Scientist: The binder covers a mostly helical patch of bacterial arylmalonate decarboxylase, where alanines and a phenylalanine lie among acidic side chains.

The target sequence is: MKAVSLYSPYGWKAKIGLIVPSTNTINEPEFWRLASDGVTIHTARALLLGPATEASYFAMAAAVDGAAEEIATAEVDVVAYGCTSGSIICPLPELIQNMAEKTGRPAIATAGAVVAALRALGVTRIALGTPYVDFVNQAEVKFLEDYGFSVTSMHGLELGQTQEERRGIGRVPPEAVFRMARAIDRPDAQAIFISCTNLATLDVIADIERELGKPVVTSNQACFWACMRLLGLKTPTVGYGTLLEHYLDPIGPADWAVAPPTRKAA

The starting minibinder, 74 residues long, is: MDNFKEKLLKLAERFFEIIEKADDDERFELRRIFYRNLMKFKREHEKNGSTSEEEFIKKMEEFLEEVEEFVKKN

The predicted pose of the binder on its target:
């Protein structure tokens, strides 16, 4: 291997392959805002047709597979699927494994990143805010419960019944996210989770943490965090919550397993 | 109008309609089986290079018929 194959003028620390639903306009810009020097984002889109239904997310799974194939040709270091609801509704372990096999690289889906992030924070009781309609919110609550979390409160903005509403999620102002976070907070909630990769959250994460005195996890924040941790990078990202500043240990598949091996008998 | 992707969406819609009457454990497993068959038939289509979208859709339709028969028996 010649010395030139070791060079990269961009992405010399990491190249993150990001697959987003075709309607998403927030995930990639937020990833770029989180990226430090030497980290680059390489995005492919997966066509998402119609309203938010289980069927539409399962149909999109084939497009996700094709997007992973395309991104693999750029030799990215890690592949992320940037859809919270899609990675909750589709079988999460199979979805991640398929992307990893297709690309030959570490892979993560947003729902797995959120699980890993919440576990890294050591929390189990969370307040949940989403932009979604009730069907998706209920699936998300069940998903979190299946992974060992308790949802102390939940509020959805009820967007995504149509493709136009789905695009409208990307127009929700950060101030609305801040107000939602305050409204869902409960004394027994250990953390605030703001769900959705097409919801702009970065501008308010630090303010929410300051005002509520609790960690905030957002879909894009957790997914970027997981990419960096899967690569073993210890670079902190300052200004976007304690997760990215202080939780820098490597992660792996055990961190998003539904039922990790019991250690009680050890 | 690109009707392959719309056909795939309609197949997924039909699948979820078929399993609506199955119990929660069966629905969970049938969703995993659907996902695996979707990926399997996609890989077969890619490997052959000449496998038509029509053949892929046909295999998915045959799978849905098997699911429908399974759900009716239980």
């Amino acid at each position: 291997m010649k010395a030139v194959s070791l060079y990269s003028p961009y992405g010399w620390k990491a190249k993150i392959g990001l697959i987003v639903p075709s309607t998403n306009t927030i995930n990639e810009p937020e990833f770029w805002r989180l990226a430090s020097d030497g980290v680059t984002i390489h995005t492919a889109r997966a066509l998402l047709l119609g309203p938010a239904t289980e069927a539409s997310y399962f149909a999109m799974a084939a497009a996700v597979d094709g997007a992973a194939e395309e991104i693999a040709t750029a030799e990215v270091d890690v592949v992320a699927y940037g859809c919270t609801s899609g990675s909750i509704i589709c079988p999460l372990p199979e979805l991640i494994q398929n992307m990893a096999e297709k690309t030959g690289r570490p892979a993560i889906a947003t729902a797995g990143a959120v699980v890993a992030a919440l576990r890294a924070l050591g929390v189990t009781r969370i307040a949940l805010g989403t932009p979604y309609v009730d069907f998706v919110n209920q699936a998300e609550v069940k998903f979190l419960e299946d992974y060992g979390f308790s949802v102390t409160s939940m509020h959805g903005l009820e967007l995504g019944q149509t493709q136009e509403e789905r695009r409208g999620i990307g127009r929700v102002p950060p101030e609305a996210v801040f107000r939602m976070a305050r409204a869902i907070d409960r004394p027994d909630a250990q953390a605030i989770f703001i769900s959705c990769t097409n919801l702009a959250t970065l501008d308010v994460i630090a303010d929410i943490e300051r005002e509520l005195g609790k960690p905030v996890v957002t879909s894009n924040q957790a997914c970027f965090w997981a990419c960096m941790r899967l690569l073993g990078l210890k670079t902190p990202t300052v200004g976007y919550g304690t997760l990215l500043e202080h939780y820098l240990d490597p992660i792996g598949p055990a961190d998003w397993a539904v039922a990790p091996p019991t250690r009680k008998a050890a | 109008m690109d009707n392959f992707k719309e056909k795939l969406l309609k197949l997924a819609e039909r699948f979820f309609e078929i399993i609506e009457k199955a119990d929660d454990d069966e629905r969970f497993e049938l969703r995993r089986i659907f996902y695996r068959n979707l990926m399997k038939f996609k890989r077969e289509h890619e490997k052959n290079g000449s496998t038509s979208e029509e053949e892929f859709i046909k295999k998915m339709e045959e799978f849905l018929e098997e699911v429908e028969e399974f759900v009716k028996k239980n």

How do they meet?

Colleague: The binder's first helix lies over target A55 and A59, while its second runs from target F58 toward D65, E94 and N98. All structures and binding effects here are computed, not measured. Each candidate is compared with its parent, the best design so far.

Scientist: Would L9->Y be a step backward for this binder?

Colleague: Yes, predicted binding worsens, so the parent stays. On the first helix, leucine and tyrosine both rest against target A55, S56 and A59. The larger ring may fit these small residues less comfortably. Binder R43 also switches its salt bridge from target D65 to E101.

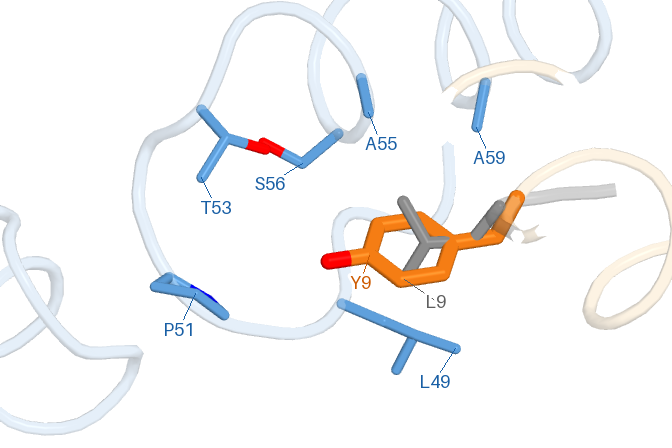
L9->Y near target A55, S56 and A59, with the old side chain gray, the new one orange and target residues blue. Here and below, any dashes link polar atoms that lie close in one sampled model; a bond that most other predictions lack is treated as absent in the text.

Scientist: Sort R31->K into one of three bins: stronger binder, weaker binder, or no change.

Colleague: Stronger binder, by prediction, and it becomes the parent. This second-helix lysine keeps arginine's salt bridge to target E54 and contact with F58, and adds a hydrogen bond to the target's I89 backbone. Binder R27 now pairs with E54 too. The shorter side chain may fit better while preserving the charge.

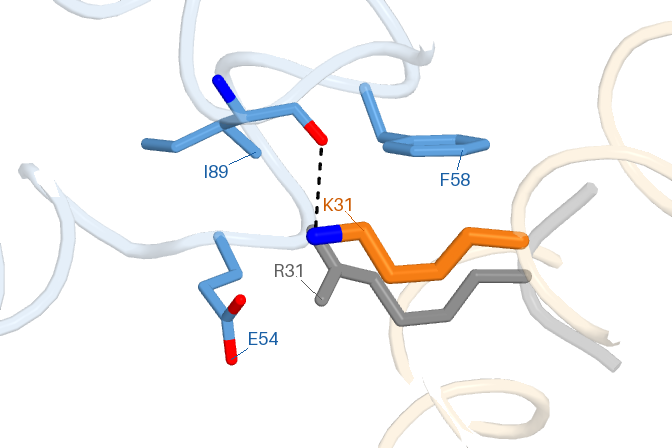
R31->K with target E54, F58 and I89.

Scientist: What does R27->K do to affinity for the target?

Colleague: Nothing meaningful; predicted affinity holds steady, and the parent is kept. This second-helix position loses its bridge to target E54, and binder K31 loses its bond to I89, while binder R43 gains a bridge to target E101. Either the lost contacts matter little or the new one compensates.

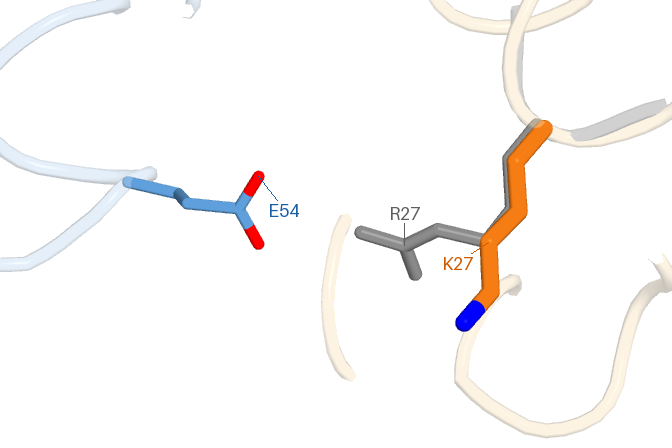
R27->K with target E54.

Scientist: Is F16->A with F34->L harmful or helpful to the complex?

Colleague: Very harmful in the prediction, so neither is kept. In the parent, first-helix F16 lies against target E54, A55 and F58, and second-helix F34 also meets F58. The candidate cannot be placed reliably, so its contacts are unknown. Removing both rings plausibly strips the hydrophobic cover from target F58.

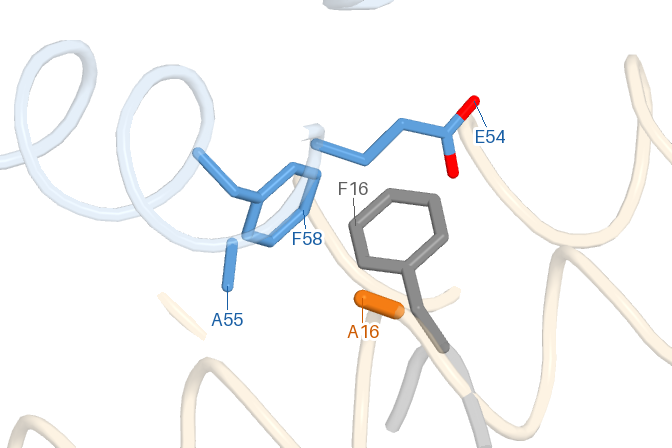
F16->A with target E54, A55 and F58.

Scientist: Is the candidate with L9->Y, M39->S and R43->L predicted to bind more strongly?

Colleague: No, far more weakly, and the parent stands. Binder position 9 loses target A59. On the second helix, S39 trades methionine's packing against target A61, D65 and N98 for hydrogen bonds to the latter two, while L43 touches target K102 but gives up the hydrogen bond to N98. Binder K42 also loses its bridge to D65. No single edit can take the blame.

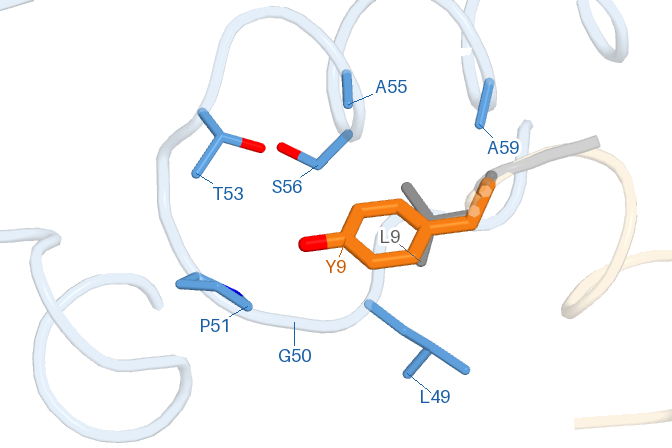
L9->Y with target A55, S56, A59 and nearby residues.

Scientist: Is the combination of K5->I, A12->Y and K42->R worth pursuing for binding?

Colleague: No, it is predicted to bind much worse and is dropped. Binder R42 keeps the bridge to target D65 but leaves A62. On the first helix, I5 loses target L47, and Y12 extends from target A55 to A59 as binder L9 loses S56 and A59. The tyrosine may crowd its neighbour, though its effect is not isolated.

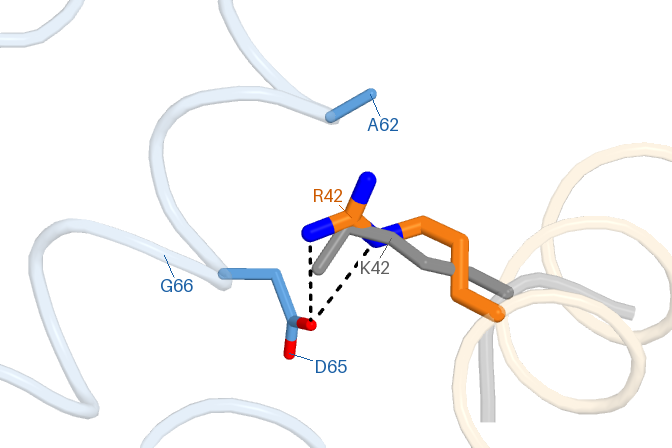
K42->R with target A62, D65 and G66.

Scientist: Would K5->R with L38->M be a step backward?

Colleague: No, a predicted step forward, and both carry into the new parent. Binder position 5 exchanges firm contact with target L47 for glancing contact with L47, L49 and A63. Second-helix L38 only grazes target F58, whereas methionine also brushes A61 and A62. Such light contacts don't clearly explain the gain.

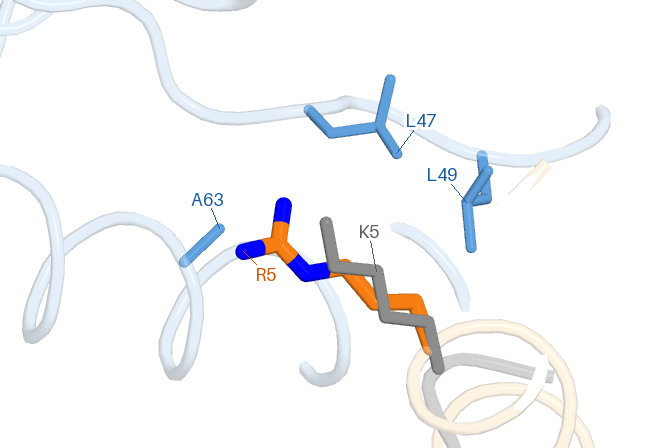
K5->R with target L47, L49 and A63.

Scientist: Which bin takes F16->S: stronger, weaker, or no change?

Colleague: Weaker, as modelled, so F16 stays. Serine makes a hydrogen bond to target E54 but gives up the ring's packing across E54, A55 and F58. With this edit on its own, the likely lesson is that a small polar group cannot replace that broad nonpolar surface.

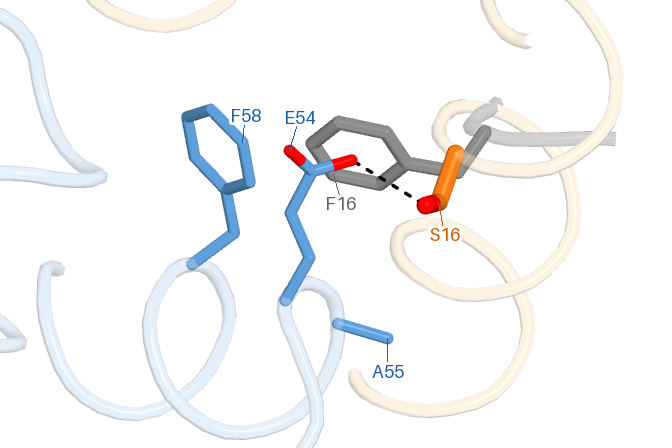
F16->S with target E54, A55 and F58.

Scientist: What do L9->V and R32->Y together do to affinity?

Colleague: They lower predicted affinity sharply, and the parent remains. The shorter V9 only skims target A55 and A59 and loses S56. Second-helix Y32 still lies against target P91 and E94 and adds P93, but lacks arginine's salt bridge to E94. Lost reach and lost charge could both contribute.

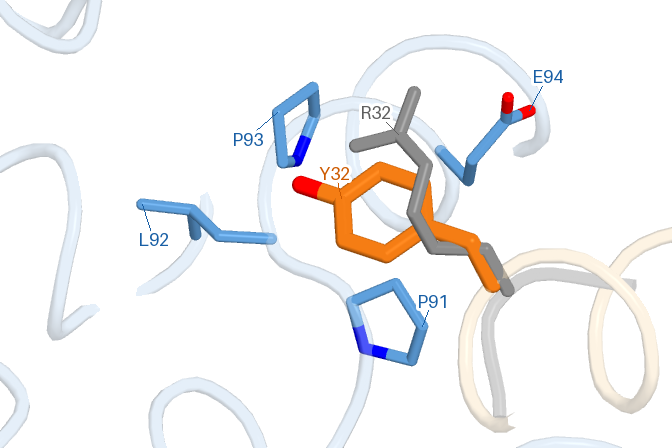
R32->Y with target P91, L92, P93 and E94.

Scientist: Is M1->I with F16->H harmful or helpful?

Colleague: Harmful to computed binding, so both are set aside. The binder's terminal methionine brushes target L47 and L49, while isoleucine makes no lasting contact. H16 keeps target E54 and F58 but loses A55. A smaller, more polar ring may cover this patch less well, although the terminal edit could also matter.

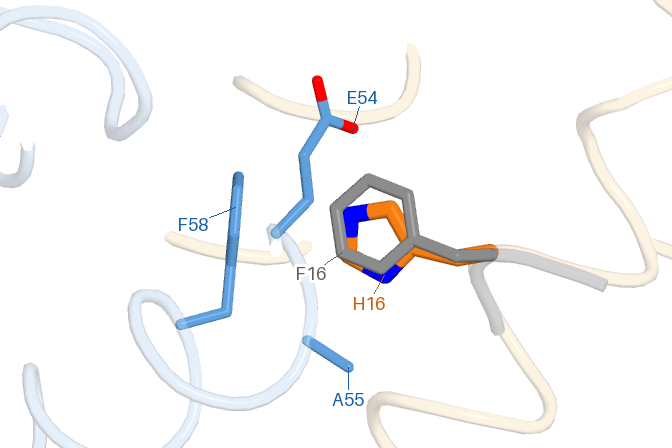
F16->H with target E54, A55 and F58.

Scientist: Is the candidate with Y35->S and K42->Y predicted to bind more strongly?

Colleague: No, much more weakly, so the parent holds. From the second helix, Y35 spans target A61, P91, E94, L95 and N98, whereas serine reaches only P91. Binder Y42 retains target A62 but cannot form the salt bridge to D65. The candidate probably suffers from losing broad packing, a charge pair, or both.

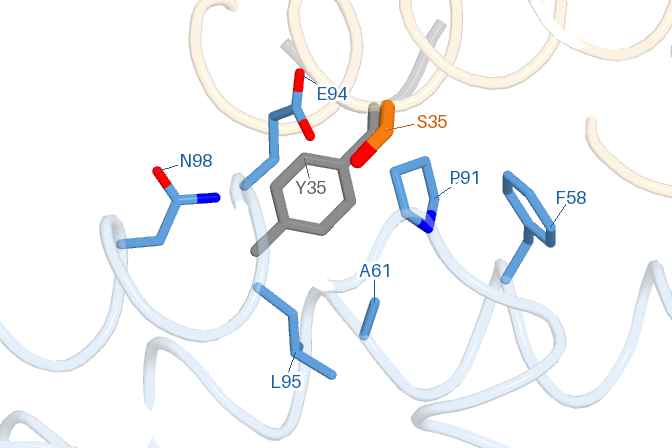
Y35->S with target A61, P91, E94, L95 and N98.

Scientist: Are A12->S, E13->G and M39->L worth pursuing together?

Colleague: No, expected binding is far worse, and none is kept. Binder S12 still meets target A55, and L39 still meets D65 and N98, but G13 now hardly reaches A55. Binder Y35 loses target N98, and K42 loses packing against D65. These shifts seem modest for the drop; glycine might also destabilize the first helix.

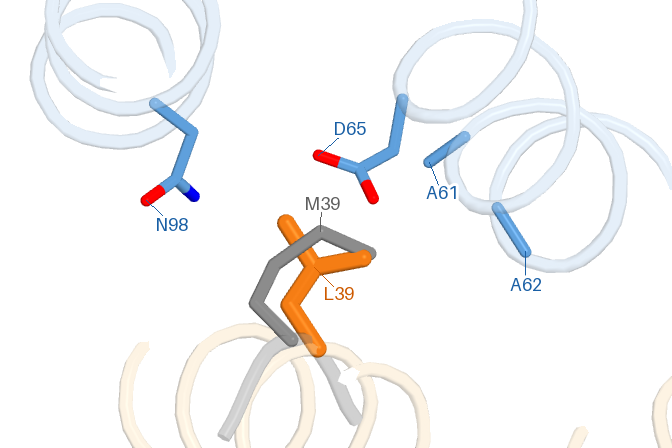
M39->L with target A61, A62, D65 and N98.

Scientist: Would M1->W with M38->I be a step backward?

Colleague: Yes, modelled binding worsens, and the parent stays. Binder W1 loses the faint contacts with target L47 and L49, while I38 grazes F58 and A62 but no longer A61. Binder K31 loses its bridge to target E54, and Y35 shifts from target A61 toward F58, A62 and C90. Branched isoleucine may disturb the second helix's fit, but the edits are not separated.

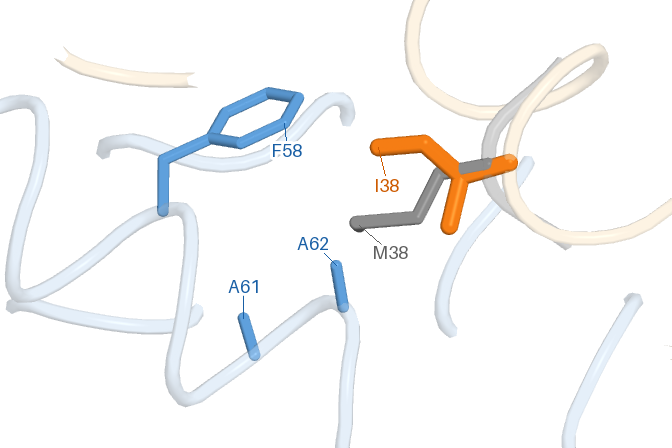
M38->I with target F58, A61 and A62.

Scientist: Sort the candidate with L8->I, I33->Q and K58->E: stronger, weaker, or no change.

Colleague: Stronger in the prediction, and it becomes the parent. First-helix I8 meets target A59, as leucine does. Binder positions 33 and 58, on the second and third helices, have no stable target contact before or after. Binder M38 now settles against target A62, which may help, but the contacts don't reveal which edit is responsible.

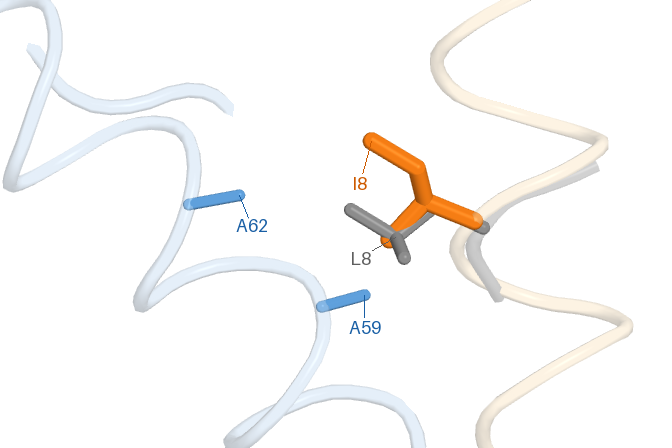
L8->I with target A59 and A62.

Scientist: What do E20->K and A22->L do to affinity?

Colleague: Nothing meaningful; computed affinity holds steady, and the parent is retained. Binder position 20 is on the first helix and 22 in the following loop. Neither engages the target before or after, which may be why even a charge reversal is tolerated.

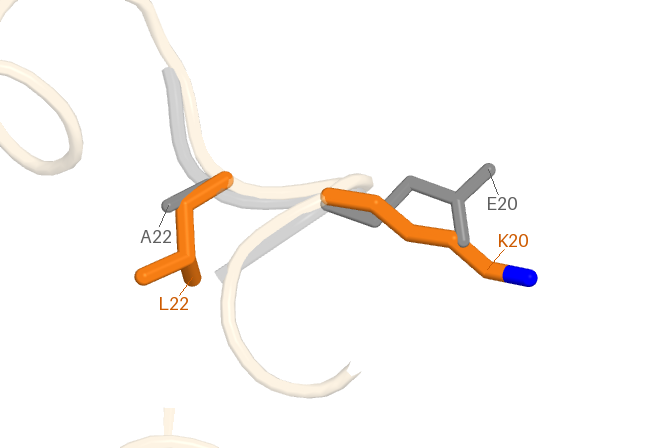
E20->K and A22->L, with no target residue near enough to be drawn.

Scientist: Which design is best overall?

Colleague: The one carrying K5->R, L8->I, R31->K, I33->Q, L38->M and K58->E. It is predicted to bind far better than the start, with a confidently modelled interface.

Its sequence is: MDNFREKILKLAERFFEIIEKADDDERFELKRQFYRNMMKFKREHEKNGSTSEEEFIEKMEEFLEEVEEFVKKN

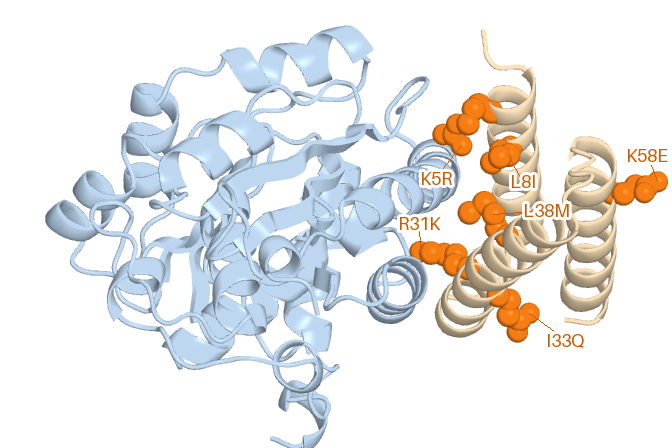
The final complex, with the target pale blue, the binder pale orange and side chains that differ from the start as orange spheres.

Scientist: So what does this target want from a binder?

Colleague: The predictions favor a nonpolar centre with positive charges around it. Binder F16 and F34 cover target F58, and Y35 spreads from target A61 to P91 and L95. Over target A55 and A59, they favor binder I8, L9 and a small A12. Methionines at binder 38 and 39 suit the stretch around target A62 and D65. At the edges, binder K31 pairs with target E54, R32 and R36 with E94, and K42 with D65.

Single edits give the clearest predicted preferences: lysine over arginine at binder 31, leucine over tyrosine at 9, and phenylalanine over serine at 16. Combined edits suggest, less certainly, avoiding smaller replacements for the aromatic residues, bulk at 12, glycine in the first helix, and uncharged residues at 32 or 42.